Q: The target is a putative CRISPR-associated CasB/Cse2 protein (type TIGR02548) from Leptospira, or possibly one domain of it.

Its sequence: MNTILLNRNQAIIKKISELSSGDLAILRRCNKAPLESERLLPVLGKLGFLKFPEKALIACLYASYHRQEEQPYSIQKFNFGEAFQKAYNPDAKNDKDIRFRGLLAATDQNQLSYRLRQAVRLIKSQSIPIDFSILLRDLYSWNSEEKRVQREWAKGYYSSFDNDQITQPQDDETSFDDIEEND

The starting minibinder, 70 residues long: MPEEDMSPAQLLEKNRRDRASRAAEVKAFMKENPGVTDDQKFTLTQIIMQGEDPKDFQKLFQIFKEEAAQ

Predicted structure:
């Protein structure tokens, strides 16, 4: 079942990747929730995404990252949180952490669209790959009551160095991790 | 009203309502089938959000119900 759903997402990313350079350039100019941007509606309508905010957002994020005919997905095995952690932030590192926390706190499509776009631009500037089929999967579950996606992204962000001690700048965080694991 | 006659705003609102209805179905299903896992719930959420055919959604309920009964 999960393979079938991932294959559907990969087909969606492939469809976006086959857009003309002109259509991709239109999607790149999105600065709010994509379906609130009248200029984008003809391209999003061509894709069949007019009632799917998550697919529309992915189309805009893909266009912000890729040029025409580039590989549509990454072979990376880490989530968007780990990708974001790997990105060099030319500002202070504290600002990167604030941006990451702000991304996880997004609750509506305007907040999510803006904050993800900024994150994708940063990740691209450091040539870090993004798997857009996995990102689409995560966006579908963004508003779950358990906040599963946000917790998984935080886990990737704070433990990305494959070292048990690299994500513990403070003792308080160690205590929280132990509590979650014992449950 | 046919979806081809809807504005983008009307389409979004209809989809929001359809998703809420499907989420309530999943919640009821989870309550009646306590053996269903968090991963299975995650899968049902993916299907709801993709806007797939309601028949595919009901097929997954049957599959997951049978898995939970084993």
């Amino acid at each position: 079942m999960n393979t079938i759903l991932l294959n559907r997402n990969q087909a969606i990313i492939k469809k976006i990747s086959e857009l003309s350079s002109g259509d991709l350039a239109i999607l790149r100019r999105c600065n709010k929730a994509p379906l609130e941007s009248e200029r984008l509606l003809p391209v999003l309508g061509k894709l069949g995404f007019l009632k799917f905010p998550e697919k529309a957002l992915i189309a805009c994020l893909y266009a912000s990252y890729h040029r025409q005919e580039e590989q549509p997905y990454s072979i990376q095995k880490f989530n968007f949180g780990e990708a974001f952690q790997k990105a060099y932030n030319p500002d202070a590192k504290n600002d990167k952490d604030i941006r990451f926390r702000g991304l996880l706190a997004a609750t509506d499509q305007n907040q999510l669209s803006y904050r993800l776009r900024q994150a994708v631009r940063l990740i691209k500037s450091q040539s870090i790959p993004i798997d857009f089929s996995i990102l689409l999967r995560d966006l579908y579950s963004w508003n779950s009551e358990e906040k599963r996606v946000q917790r998984e992204w935080a886990k990737g962000y704070y433990s990305s160095f494959d070292n048990d001690q690299i994500t513990q700048p403070q003792d308080d965080e160690t205590s929280f991790d132990d509590i979650e694991e014992n449950d | 009203m046919p979806e081809e006659d809807m504005s983008p705003a009307q389409l979004l609102e209809k989809n929001r309502r359809d998703r809420a209805s499907r989420a309530a179905e999943v919640k009821a299903f989870m309550k009646e089938n306590p053996g269903v896992t968090d991963d299975q719930k995650f899968t049902l959420t993916q299907i709801i959000m993709q806007g797939e055919d309601p028949k595919d959604f009901q097929k997954l309920f049957q599959i997951f119900k049978e898995e939970a009964a084993q």

What is the site like?

A: It is mostly helical. The target's Lys51, Pro53 and Glu54 face the binder's first helix, while its Arg137, Tyr140, Ser141 and Arg148 face the second. The target's N-terminal stretch, including Met1, Leu5 and Arg8, lies by the second and third helices and the loop between them. All the structures and binding effects here are predicted by computation, not measured in a laboratory.

Q: What happens in the first round, with binder arginine 19 to lysine?

A: Predicted binding is weaker. Arg19, in the first helix, forms a salt bridge with target Glu54, which lysine only grazes. The charge is unchanged, so arginine's longer reach or broader charged group probably matters. Contacts with target Leu41, Lys51 and Arg148 also fall away, though one appears with Arg8. The starting sequence remains the working design.

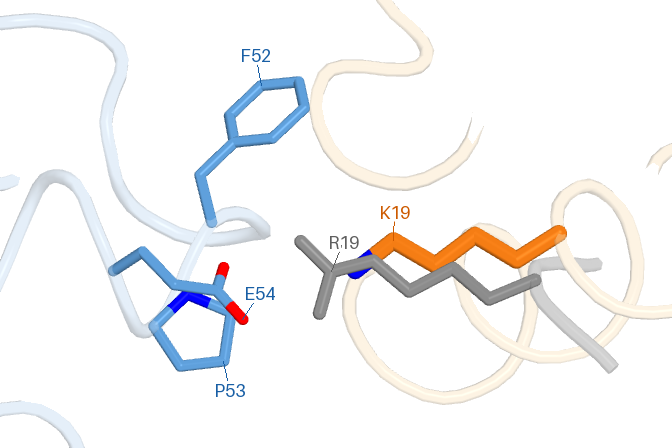
Arginine 19 to lysine near target Phe52, Pro53 and Glu54, with the old side chain gray, the new one orange and target residues blue. These views use one predicted model apiece and draw its polar contacts as dashes; the text goes by what most predictions agree on, which may be fewer bonds.

Q: And phenylalanine 42 to serine?

A: That ranks far worse and is dropped. From the second helix, the Phe42 ring rests against target Arg137, Ser141 and Arg148, whereas little serine makes no lasting contact. Salt bridges from binder Asp38, Asp39 and Lys41 vanish too, suggesting that an unfilled gap here loosens the surrounding interface.

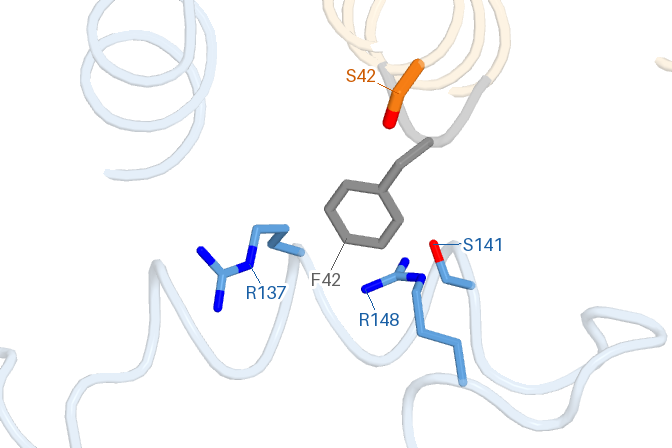
Phenylalanine 42 to serine, with target Arg137, Ser141 and Arg148.

Q: How does arginine 22 to lysine fare?

A: It ranks better and joins the working design. Neither side chain at this first-helix position is in steady contact with the target, and binder Asp38 loses its salt bridge to target Arg148. The contacts don't explain the gain.

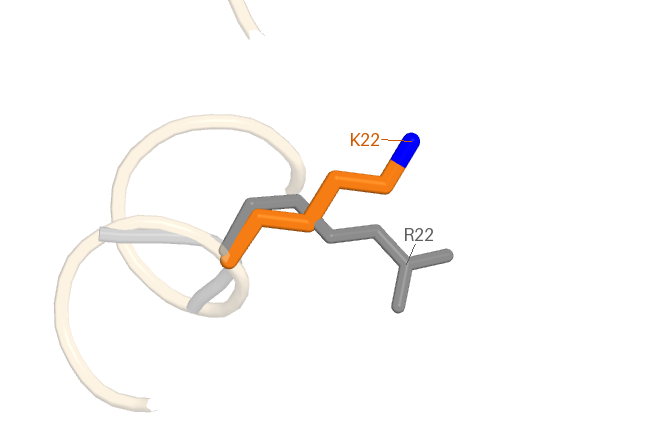
Arginine 22 to lysine, with no target residue near enough to draw.

Q: What about phenylalanine 42 to histidine?

A: It is expected to hurt badly, so Phe42 stays. Histidine still lies against target Arg148 and hydrogen bonds to Ser141, but gives up the packing with Arg137. A smaller, more polar ring seems a poor substitute between these arginines, even with a hydrogen bond added.

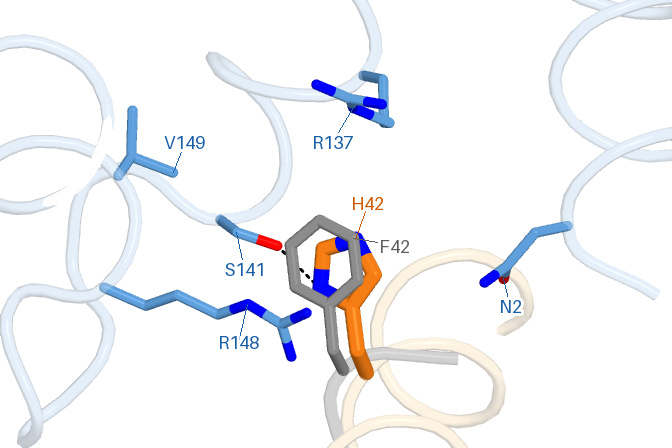
Phenylalanine 42 to histidine, near target Arg137, Ser141, Arg148 and Val149.

Q: The next round combines phenylalanine 42 to aspartate, threonine 43 to phenylalanine and glutamine 50 to glutamate. What comes of it?

A: The rank is about the same, and none of these second-helix mutations is kept. Asp42 forms salt bridges with target Arg137 and Arg148, where the ring used to pack. Phe43 exchanges threonine's hydrogen bond to target Asn2 for hydrophobic contact with Met1, Ile4 and Leu5. Glu50 stays against target Tyr140 and adds salt bridges to Arg8 and Lys55. Charge pairing may make up for the lost ring, but the binder also shifts, and the separate effects can't be untangled.

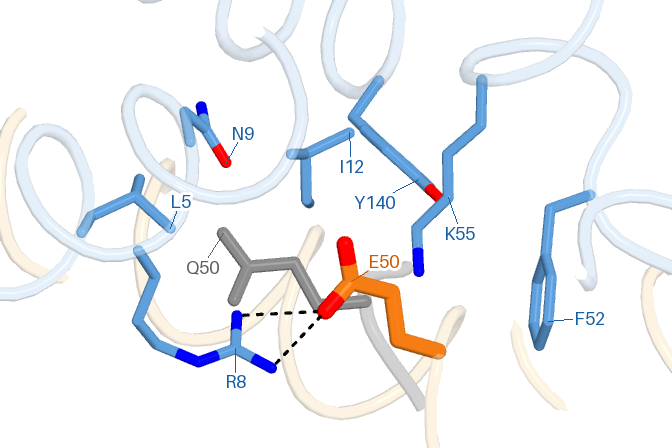
Glutamine 50 to glutamate, among target residues including Arg8, Lys55 and Tyr140.

Q: And alanine 24 to lysine, glutamate 32 to alanine and lysine 59 to glutamate together?

A: Predicted binding is stronger, and all three carry forward. Positions 24 and 32 are in the first helix and 59 is in the third, none engaging the target before or after. Binder Asp38 regains its salt bridge with target Arg148. The effect may be indirect, and no single mutation can take the credit.

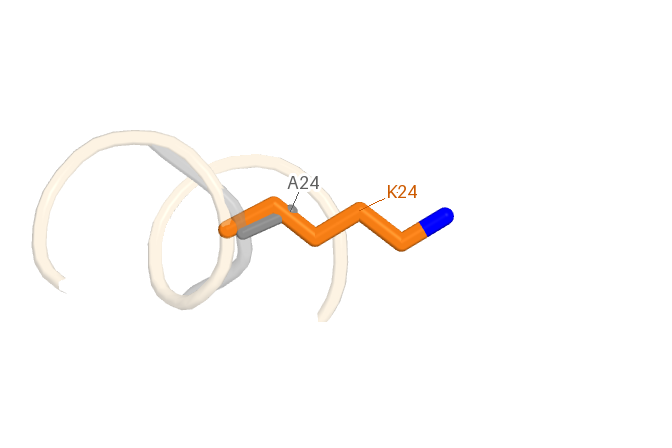
Alanine 24 to lysine, with no target residue close enough to show.

Q: What does glycine 51 to alanine do?

A: It is expected to help, and it enters the working design. Either residue in this binder loop only brushes target Phe52, but neighbouring Glu52 now settles against Phe52 and makes a backbone hydrogen bond to target Lys51. Alanine is less flexible than glycine and may steady the loop. Elsewhere, binder Thr45 meets target Ser141, while binder Asp38 and Lys41 lose their salt bridges.

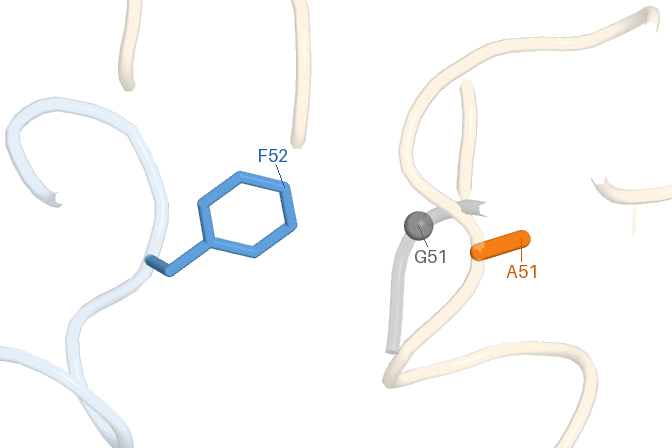
Glycine 51 to alanine, beside target Phe52.

Q: How about glutamate 3 to glutamine, glutamine 50 to serine and phenylalanine 64 to tryptophan?

A: The combination is about level by the score and is set aside. Gln3, in the opening loop, lacks the charge that paired with target Lys51. Ser50 keeps target Tyr140 but no longer reaches Leu5 or Asn9, and binder Gln46 loses its hydrogen bonds. In the third helix, the larger Trp64 presses on target Met1, which phenylalanine hardly reached, perhaps offsetting those losses.

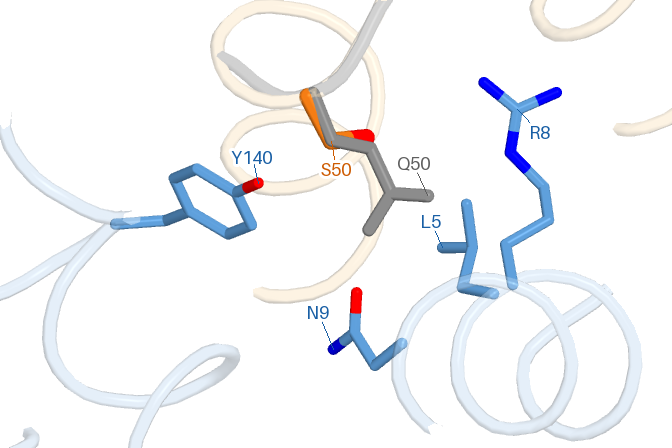
Glutamine 50 to serine, with target Leu5, Arg8, Asn9 and Tyr140.

Q: And arginine 19 to tyrosine, lysine 41 to tyrosine and phenylalanine 64 to leucine?

A: That round ranks far lower and is discarded. Tyr19 loses the salt bridge to target Glu54. Tyr41 skims target Glu146, where lysine had no stable contact, and position 64 stays at the fringe of target Met1. The missing salt bridge is the likeliest cause, though this round doesn't isolate it.

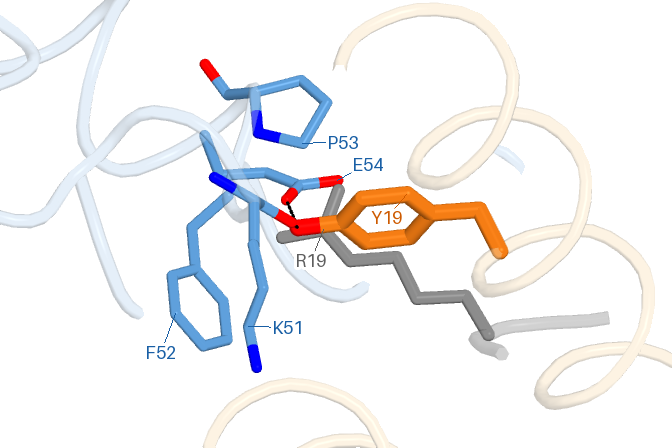
Arginine 19 to tyrosine near target Lys51, Phe52, Pro53 and Glu54, with the old binder overlaid on the new pose.

Q: What follows from asparagine 15 to threonine?

A: Predicted binding hardly changes, and Asn15 stays. Threonine preserves the hydrogen bond from the first helix to the backbone of target Lys51, although both it and binder Leu12 stop packing against that lysine. Either small polar side chain apparently serves.

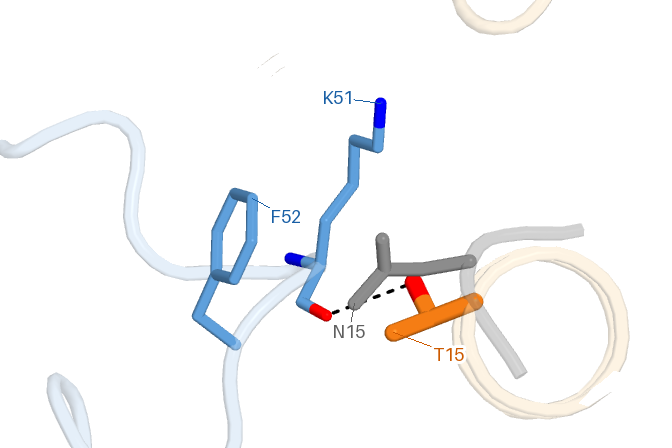
Asparagine 15 to threonine, with target Lys51 and Phe52.

Q: And glutamine 46 to asparagine?

A: It ranks about the same and isn't adopted. The shorter amide, in the second helix, still hydrogen bonds to the backbone of target Arg137 and sits against Arg137 and Tyr140. The bond to target Ser141 goes, while binder Leu60 picks up target Leu5, so that bond may be dispensable or compensated.

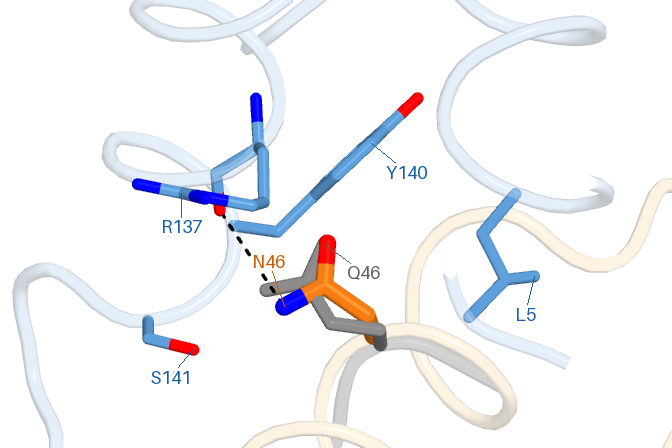
Glutamine 46 to asparagine, with target Leu5, Arg137, Tyr140 and Ser141.

Q: What about leucine 60 to tyrosine?

A: It is expected neither to help nor to hurt, so Leu60 remains. This third-helix position keeps target Arg8 and trades Met1 for Ile4. Binder Ile63 loses target Ile4 and binder Glu67 loses Met1, while binder Lys41 pairs with target Glu146 again. Contacts seem to be redistributed with little net effect.

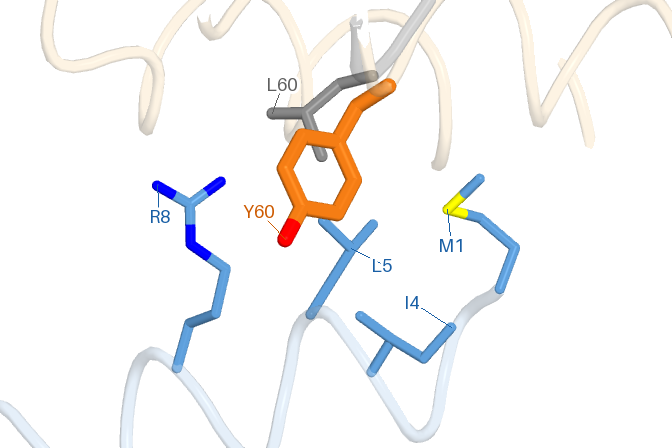
Leucine 60 to tyrosine, with target Met1, Ile4, Leu5 and Arg8.

Q: How does arginine 19 to proline turn out?

A: It is far inferior by the score, and Arg19 stays. The salt bridge to target Glu54 disappears and the binder moves, giving up contacts with target Lys51 and Pro53 as its Arg16 meets target Phe52. Proline lacks the backbone hydrogen that helices use for bonding, so it probably distorts the first helix as well as removing the charge.

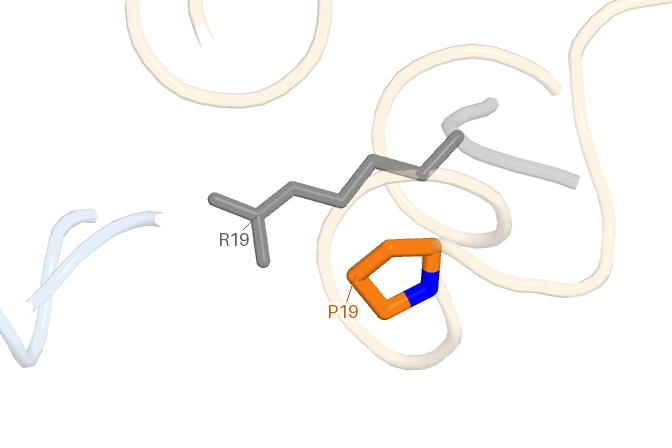
Arginine 19 to proline, with the old binder overlaid on the new pose and no target residue near enough to draw.

Q: And alanine 51 to methionine?

A: The rank barely moves, so the working design keeps Ala51. Methionine has the same glancing contact with target Phe52, and its extra length appears to find nothing more to hold.

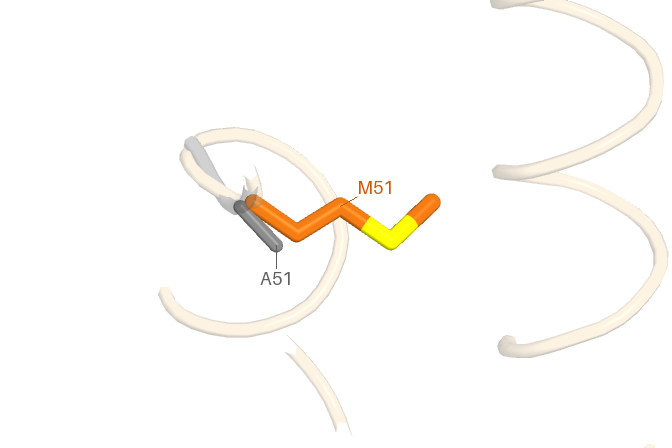
Alanine 51 to methionine, with no target residue close enough to show.

Q: What does threonine 43 to alanine do?

A: Predicted binding is essentially unchanged, and Thr43 is retained. Threonine leans on target Met1 and hydrogen bonds to Asn2, while alanine only brushes those residues and Leu5. Threonine's contacts at the target's chain end thus seem to contribute little.

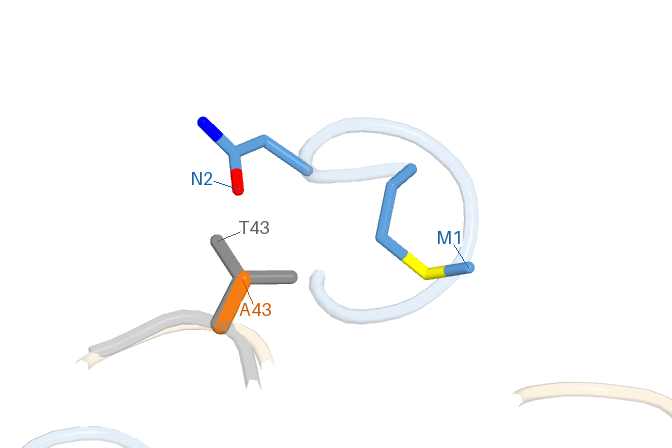
Threonine 43 to alanine near target Met1 and Asn2, with the old binder overlaid on the new pose.

Q: And leucine 60 to phenylalanine?

A: It ranks level with the working design and is left out. The ring keeps leucine's contacts with target Met1 and Arg8 and adds Ile4 and Leu5, but binder Ile63 loses Ile4. The larger side chain may partly be taking over surface that was already covered.

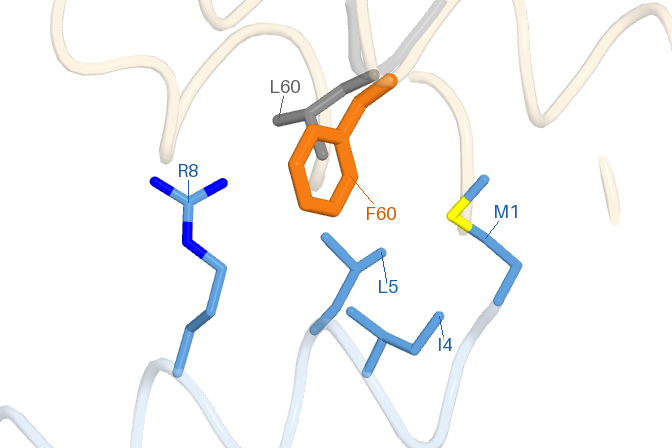
Leucine 60 to phenylalanine, with target Met1, Ile4, Leu5 and Arg8.

Q: How about glutamate 52 to tyrosine?

A: The two are comparable by the score, and Glu52 stays. Tyrosine gives up this loop's salt bridge with target Lys55, but keeps both the backbone hydrogen bond to Lys51 and the contact with Phe52. It also lies against target Lys51, which may repay the lost charge pair.

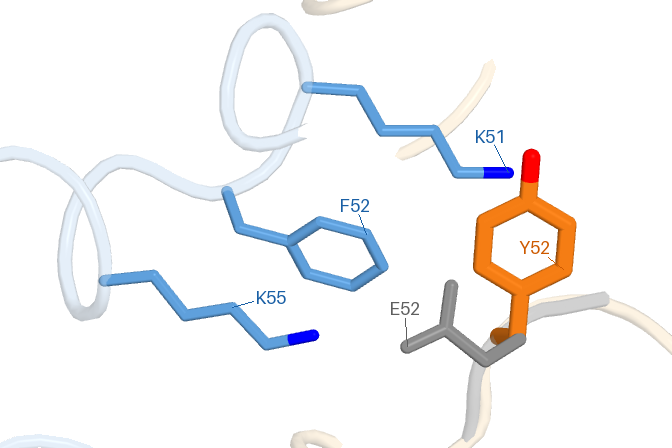
Glutamate 52 to tyrosine, with target Lys51, Phe52 and Lys55.

Q: And glutamate 52 to leucine?

A: That ranks lower and is not kept. Leucine still meets target Phe52, but loses both the salt bridge with Lys55 and the backbone hydrogen bond to Lys51. Binder Gln50 also loses its bond to target Asn9. Since tyrosine manages without the salt bridge, the lost hydrogen bonds are the more plausible explanation.

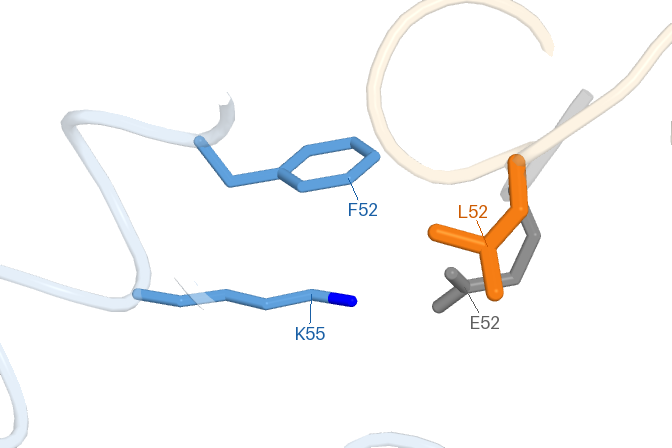
Glutamate 52 to leucine, with target Phe52 and Lys55.

Q: Which design comes out best overall?

A: The one carrying arginine 22 to lysine, alanine 24 to lysine, glutamate 32 to alanine, glycine 51 to alanine and lysine 59 to glutamate. It ranks far higher than the start, and its interface is predicted with confidence. None of the new side chains makes firm contact with the target, so their benefit is presumably indirect.

Its sequence: MPEEDMSPAQLLEKNRRDRASKAKEVKAFMKANPGVTDDQKFTLTQIIMQAEDPKDFQELFQIFKEEAAQ

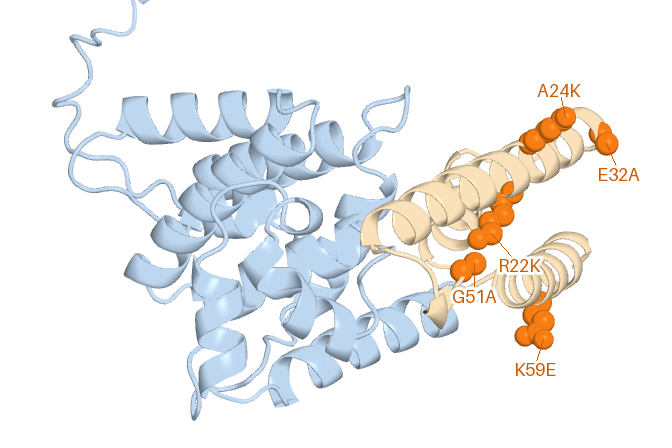
The final complex, with the target pale blue, the binder pale orange and the side chains that differ from the start as orange spheres.

Q: So what does this target want from a binder?

A: The predictions favor two anchors: arginine at binder position 19, reaching target Glu54, and phenylalanine at 42, lying against target Arg137, Ser141 and Arg148. Aspartate at 42 holds level in a round with two other mutations, but is untested alone.

In the binder's loop, they favor alanine over glycine at 51, with methionine doing about as well as alanine. At 52 they favor glutamate or tyrosine, both of which preserve the backbone hydrogen bond to target Lys51.

Other binder positions are more forgiving. Asparagine or threonine at 15 and either amide at 46 maintain hydrogen bonds to the target's backbone. Position 43 accepts alanine, and leucine or an aromatic ring at 60 covers the target's N-terminal stretch, with no predicted gain from extra bulk.

The substitutions to avoid are lysine, proline and probably tyrosine at 19, serine or histidine at 42, and leucine at 52. At the two anchors, even a replacement with the same charge or another ring is expected to weaken binding.